User: How does this starting nanobody sit on its target, the USP8_dimer domain-containing protein from Panagrellus redivivus?

Target: MPLIKVCQSLDSLYNIAMAYLTEKDIEKAFGYFLRFVDAVVEQLPKHPNYSSITPEYNDKLCRRTIHAISTAEKLKTEIFKSYCS

Starting nanobody: QVQLQESGGGSVQAGGSLTLSCAASGYNDRVKLNGWFRQAPGKENEGVAAIFPPGGKITYADSVKGRFTISRDNAKDTVYLRMNSLKPEDTAIYYCASLYRDKETGGLEFYWGQGTQVTVSS

Predicted complex (target, then binder):
């Protein structure tokens, strides 16, 4: 798969996660944030053309990753509370 | 199983400096991210800085760029956050976090420290 298509898929994963967050579907939002984090930290660095990613786009991905992590941890707490209430 | 312990927090006046340390204990040979996050009173947790070990990419929140430096000492399993030119807005509890793939579950696991308080007075 071309790198440009991988990057478009990453953008889609993040946007889907944000959409479910807005709809308050916290379990789906949580799942998509985790898929995004895994794709950025585990899968993307293995792409043969990974070094061709611009510094600007890579910064965007990394900033979205730390946002996804903090949001996922908040959602995990909310999901746990929903089972205990 | 993996535990993270922050140290180095405290009180300083605006313009001051602090260096936070995060020591790991337990076995964690597949780290995918080391990061610092913070939570100010009444605010949500926000990412401050992170290192992505595959490739060594470092990122910062816009509010701390140029003032904070994250680094990692692999031999000591320790992550640092050097904070310069501190502002009252930097007052928060600072948490270190590590993300790694759990060998048994195959899933990504987040481990968080207990937090260290940083207070910056004007």
């Amino acid at each position: 798969m071309p790198l440009i298509k991988v990057c478009q898929s990453l953008d889609s994963l993040y946007n889907i996660a944000m959409a479910y967050l807005t709809e308050k579907d916290i379990e789906k939002a949580f799942g998509y944030f985790l898929r995004f984090v895994d794709a950025v930290v585990e899968q993307l660095p293995k792409h043969p053309n990974y070094s061709s990613i611009t510094p600007e786009y890579n910064d965007k991905l990394c900033r979205r990753t730390i946002h996804a992590i903090s949001t996922a941890e908040k959602l995990k707490t909310e999901i746990f509370k929903s089972y205990c209430s | 199983q993996v535990q993270l312990q922050e140290s180095g927090g405290g009180s300083v006046q605006a313009g001051g400096s602090l260096t936070l340390s995060c020591a790991a204990s337990g076995y964690n040979d597949r780290v995918k991210l080391n990061g610092w996050f913070r939570q100010a009173p009444g605010k949500e947790n926000e990412g401050v800085a992170a290192i992505f070990p595959p490739g060594g990419k470092i990122t910062y929140a816009d509010s701390v760029k140029g003032r904070f430096t994250i680094s990692r000492d692999n031999a000591k399993d320790t992550v640092y956050l050097r904070m310069n030119s501190l502002k009252p807005e930097d007052t928060a509890i600072y948490y270190c976090a590590s993300l790694y793939r759990d060998k048994e579950t195959g899933g990504l696991e987040f481990y968080w420290g207990q937090g260290t308080q940083v207070t910056v007075s004007s």

Expert: It lies across the target's helices, using all three CDR loops and part of its framework. Binder F52 rests against target V41, C62 and T65, while binder L33, F37, F110 and W112 gather around target I69. Salt bridges join binder K32 and R101 to target E42, and R101 also reaches target D38. All structures here are models, and every binding outcome is predicted from them rather than measured.

User: The first round changes the binder's K to R at position 32 and R to K at position 101. What happens?

Expert: The predicted effect is positive, so this becomes the parent, the design that further mutations build on. In CDR1, R32 retains contact with target V41 and the salt bridge to E42. In CDR3, K101 also pairs with target E42, but gives up D38 and sits near the like-charged K46. Binder L108 gains target V41. These mixed changes don't clearly explain the gain.

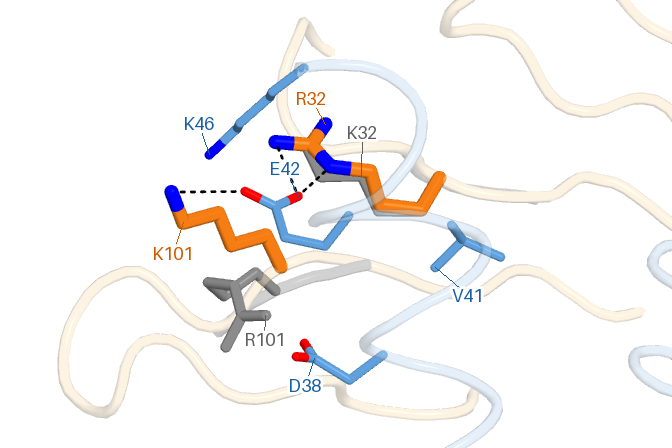
K to R at position 32 and R to K at position 101, with old side chains gray, new ones orange, and target D38, V41, E42 and K46 blue. Here and below, any dashes link polar atoms that lie close in one sampled model; the text follows the consensus of the predictions, so the two can differ.

User: What about F to M at position 52 and P to W at position 54, in CDR2?

Expert: That design is predicted to bind more weakly. W54 reaches a broad target patch including V40, L44, Y50 and L61, but M52 loses target V41. The added surface may not compensate for removing the phenyl ring.

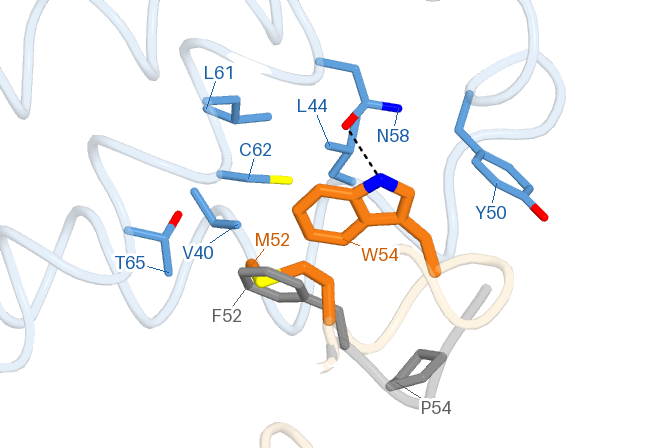
F to M at position 52 and P to W at position 54, near target V40, Y50, C62 and T65.

User: And F to I at position 52 with K to M at position 57?

Expert: The predicted effect is strongly negative. I52 holds target V41 but loses C62 and T65, while M57 adds target Y50 and C62. Binder F52 seems to span a gap that neither isoleucine nor methionine covers, though neither was tried alone.

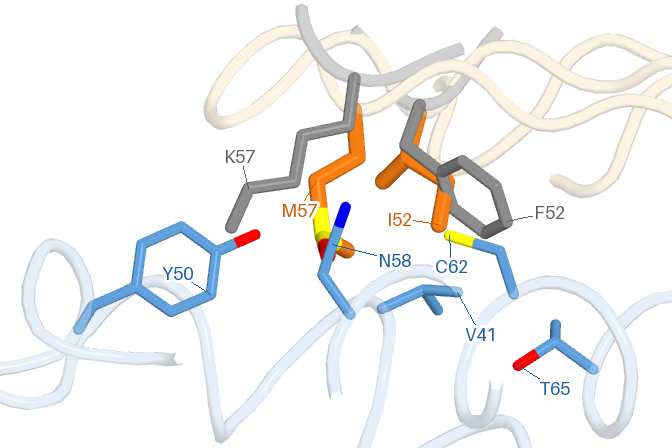
F to I at position 52 and K to M at position 57, near target V41, Y50, C62 and T65.

User: How about F to Y at position 52 and K to Y at position 101?

Expert: Predicted binding is far weaker. The model cannot place this binder reliably, so its contacts are unknown. Burying a hydroxyl near target V41 or losing the salt bridge to target E42 could be costly, but both ideas are conjecture.

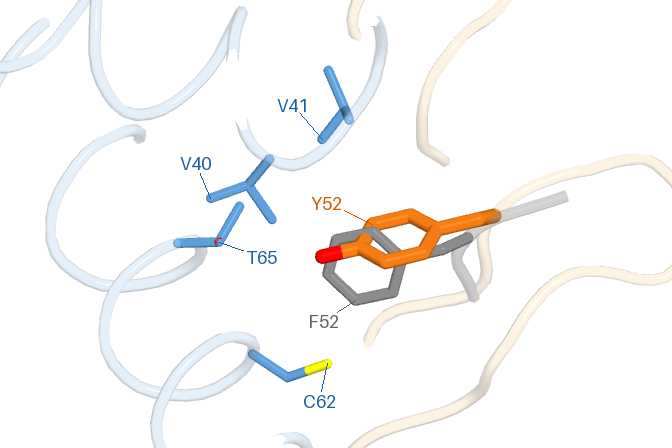
F to Y at position 52, with target V40, V41, C62 and T65.

User: What comes of G to L at position 55 and T to W at position 59?

Expert: This variant is predicted to bind more tightly and becomes the parent. Where glycine had no stable contact, L55 meets target V40, P45 and Y50, with a backbone hydrogen bond to Y50. W59 trades a hydrogen bond to target D59 for contact with R63 and I66, keeping C62. Both mutations plausibly bury more nonpolar surface, outweighing losses such as the salt bridge from binder D62 to target R63.

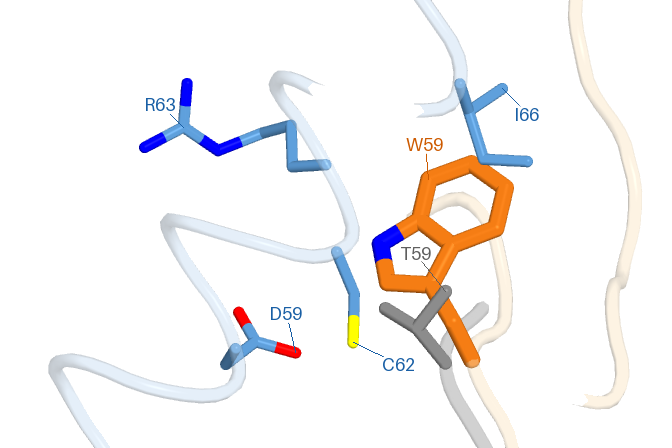
T to W at position 59, beside target D59, C62, R63 and I66.

User: What does P to G at position 54 with L to V at position 55 do?

Expert: The predicted effect is about neutral, and the parent stays. G54 lets go of target P45, and V55 loses target V40 and the hydrogen bond. New contacts from binder L33 to target I69 and binder L99 to target V41 may compensate.

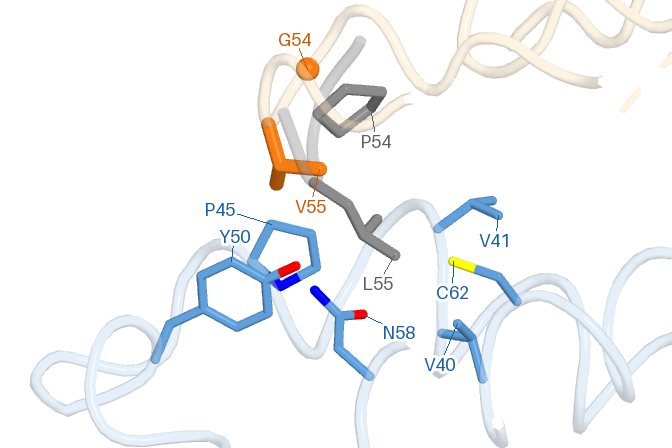
P to G at position 54 and L to V at position 55, near target V40, P45 and Y50.

User: And A to S at position 50 with L to A at position 55?

Expert: Weaker binding is predicted. The polar S50 only grazes target I66, which alanine sat against, and A55 reaches only target Y50. Both mutations appear to thin the hydrophobic contact.

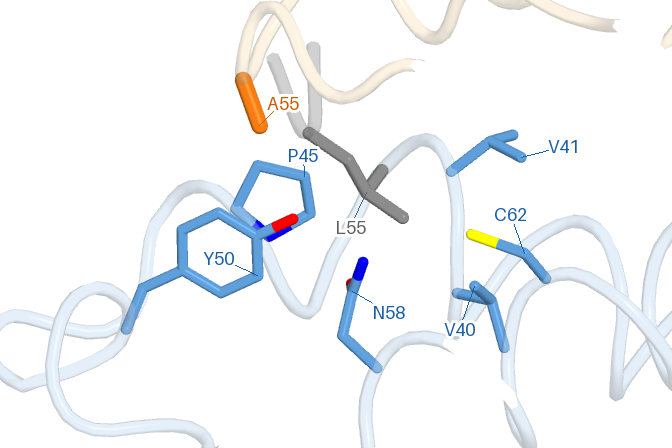
L to A at position 55, facing target V40, P45 and Y50.

User: How does A to T at position 50 with P to Y at position 54 fare?

Expert: The predicted effect is negative. T50 still touches target I66 and Y54 target P45, so the extra bulk finds no new partners. A backbone hydrogen bond between binder N45 and target S70 disappears, as it does in the previous round, which may contribute.

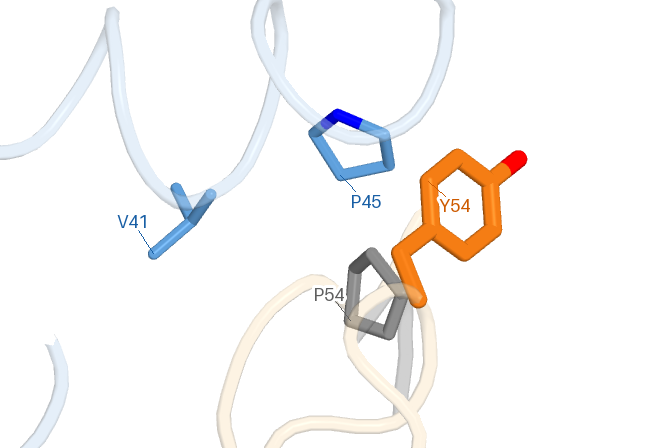
P to Y at position 54, beside target V41 and P45.

User: What about L to I at position 55 and K to E at position 57?

Expert: This pair is predicted to bind more weakly. I55 loses target V40 and the hydrogen bond to Y50. E57 gains a hydrogen bond to target N58 but leaves C62, and binder P54 slips off target P45. Together these suggest a less snug CDR2.

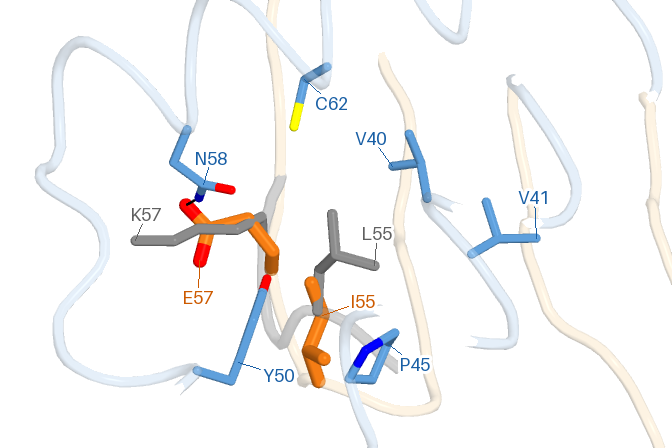
L to I at position 55 and K to E at position 57, near target V40, Y50, N58 and C62.

User: And L to Y at position 55 with W to F at position 59?

Expert: Modelled binding weakens. Y55 keeps target P45 and Y50 but loses V40 and the hydrogen bond. F59 has the same partners as tryptophan, though its smaller ring may cover them less fully, and binder F52 loses target I66.

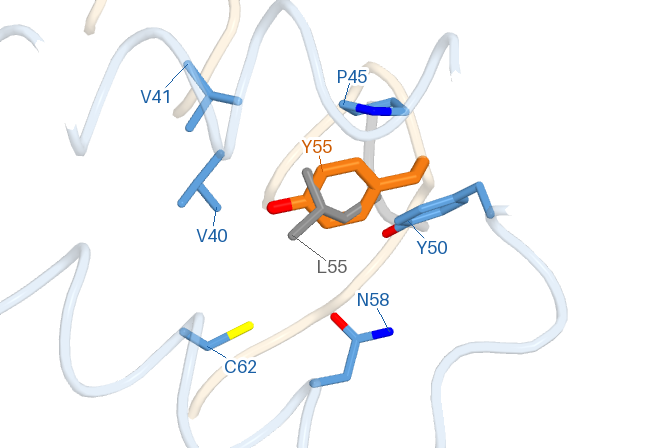
L to Y at position 55, facing target V40, P45 and Y50.

User: What follows from R to N at position 30 and G to R at position 56?

Expert: The predicted effect is positive, and both mutations pass into the parent. Position 30 has no lasting target contact before or after, and R56 only brushes target Y50, where glycine had no steady partner. Binder L33 regains target I69, but the contacts leave this gain largely unexplained.

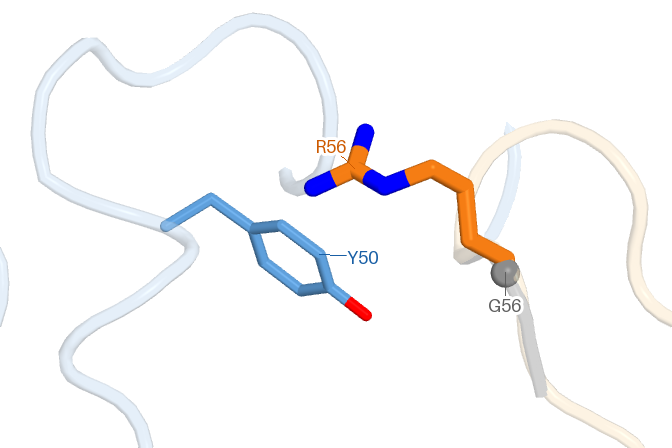
G to R at position 56, with target Y50.

User: How about L to W at position 55 and F to L at position 110?

Expert: The design is expected to bind more weakly. W55 extends to target L44, L61 and C62 but lacks the backbone hydrogen bond. In CDR3, L110 loses target L34, and nearby binder W112 loses target I69. Wider coverage by one loop apparently fails to offset these losses.

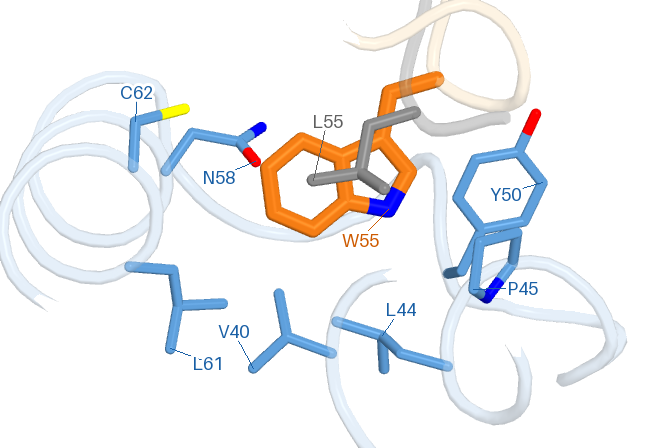
L to W at position 55, among target V40, L44, Y50, L61 and C62.

User: And L to F at position 55 with K to R at position 101?

Expert: Predicted binding falls sharply. R101 forms salt bridges with target D38 and E42, and F55 keeps leucine's packing partners, but the hydrogen bond to target Y50 goes. Binder F110 also loses target L34, and binder R32 packs less against target E42. The contacts don't account for so large a drop.

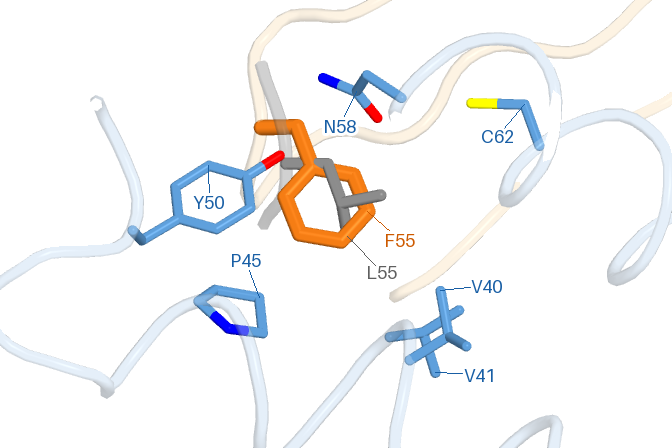
L to F at position 55, facing target V40, P45 and Y50.

User: What happens with P to R at position 54 and L to D at position 55?

Expert: This round's predicted effect is negative. R54 exchanges target P45 for a salt bridge to E42, but comes close to the positive K46. D55 hydrogen-bonds to target Y50 while abandoning V40 and P45. A carboxylate probably suits that nonpolar patch poorly.

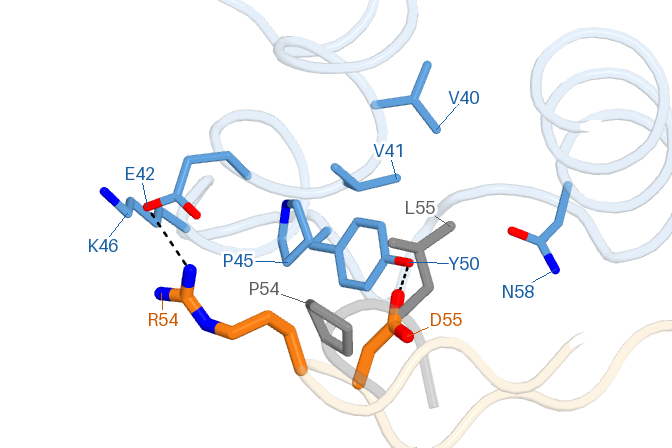
P to R at position 54 and L to D at position 55, near target E42, P45, K46 and Y50.

User: And P to E at position 54 with F to Y at position 110?

Expert: Tighter binding is predicted, making this the parent. E54 keeps target P45, and Y110 keeps target L34 and I69. Binder L99 gains target I69, and binder L108 gains target V41, so CDR3 may settle more closely. Glutamate might also suit the nearby target K46, although no salt bridge appears.

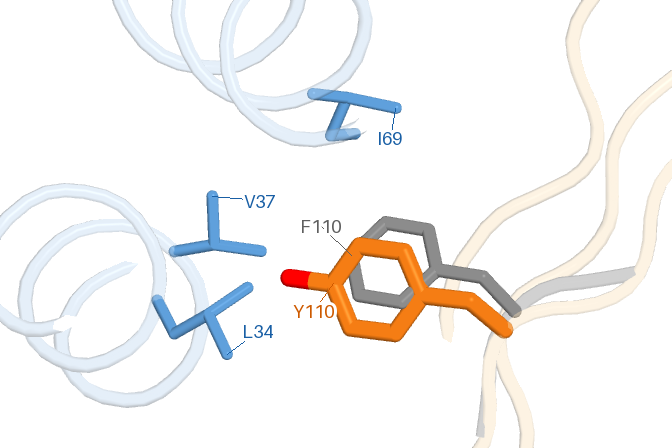
F to Y at position 110, beside target L34, V37 and I69.

User: What about L to Y at position 33 and L to W at position 99?

Expert: That variant is predicted to bind more weakly. Both residues still touch target I69, and W99 adds target L34 and V37. However, binder L55 loses target V40 and V41, and binder L108 loses target V37, suggesting that the larger rings shift the fit elsewhere.

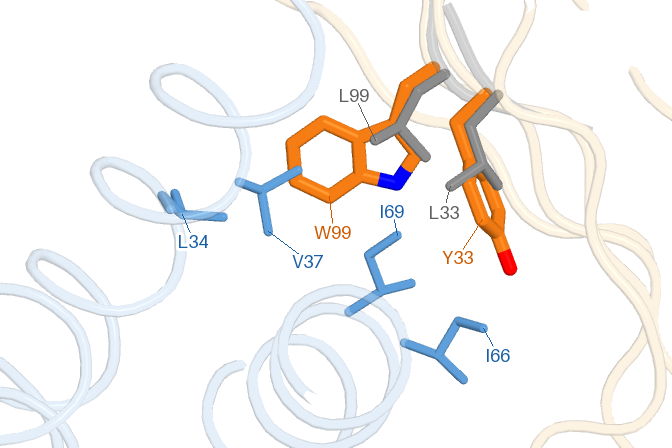
L to Y at position 33 and L to W at position 99, near target L34, V37, I66 and I69.

User: How does R to F at position 32 with L to Y at position 55 turn out?

Expert: The predicted effect is large and negative. F32 lies against target V41 and E42 but cannot form arginine's salt bridge. Y55 hydrogen-bonds to the backbone of target V40, losing the packing there and the bond to Y50. The missing charge pair is a plausible cause, though tyrosine may share responsibility.

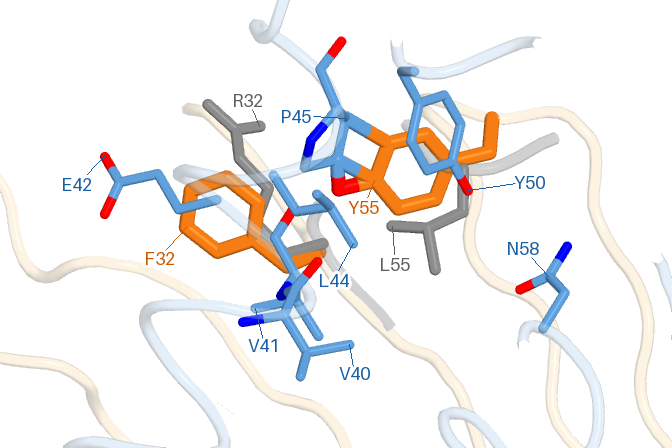
R to F at position 32 and L to Y at position 55, near target V40, V41, E42 and Y50.

User: Which design comes out best overall?

Expert: The current parent, which is predicted to bind far more tightly than the start and has a confidently modelled interface. It carries the new residues N30, R32, E54, L55, R56, W59, K101 and Y110.

Its sequence: QVQLQESGGGSVQAGGSLTLSCAASGYNDNVRLNGWFRQAPGKENEGVAAIFPELRKIWYADSVKGRFTISRDNAKDTVYLRMNSLKPEDTAIYYCASLYKDKETGGLEYYWGQGTQVTVSS

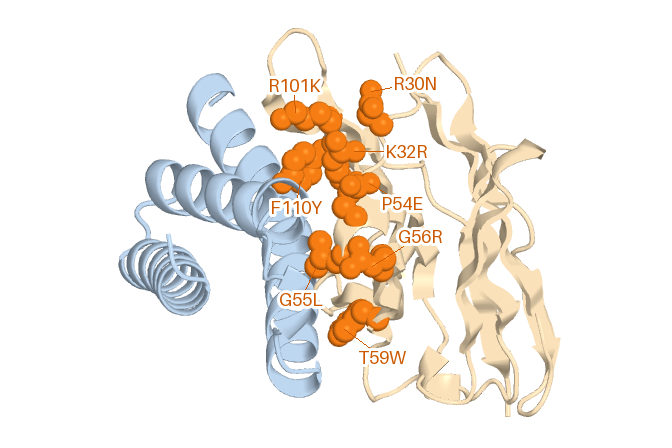
The final complex, with the target pale blue, the binder pale orange and side chains that differ from the start as orange spheres.

User: So what does this target want from a binder?

Expert: The predictions favor well-fitted hydrophobic side chains along its helices, with positive charge beside target E42. Mutations came in pairs, so preferences at single positions are inferences.

In CDR2, that means F52 spanning target V41, C62, T65 and I66, a small A50 against target I66, and a broad W59 over target C62, R63 and I66. A medium aliphatic residue at binder position 55 suits the target patch around P45 and Y50: leucine is retained, and valine is tolerated alongside G54.

Elsewhere, the favored design has binder R32 and K101 pairing with target E42, an aromatic ring at position 110 joining target L34 and I69, and leucines at positions 33, 99 and 108. Framework F37, E44 and W112 also contact the target but were never varied. Binder N30 and R56 are favored together for unclear reasons.

The predictions discourage replacing binder F52, removing the positive charge at 32 or 101, or putting aspartate at 55. They also disfavor designs with aromatic rings at 33, 54, 55 or 99, even when those rings touch more of the target.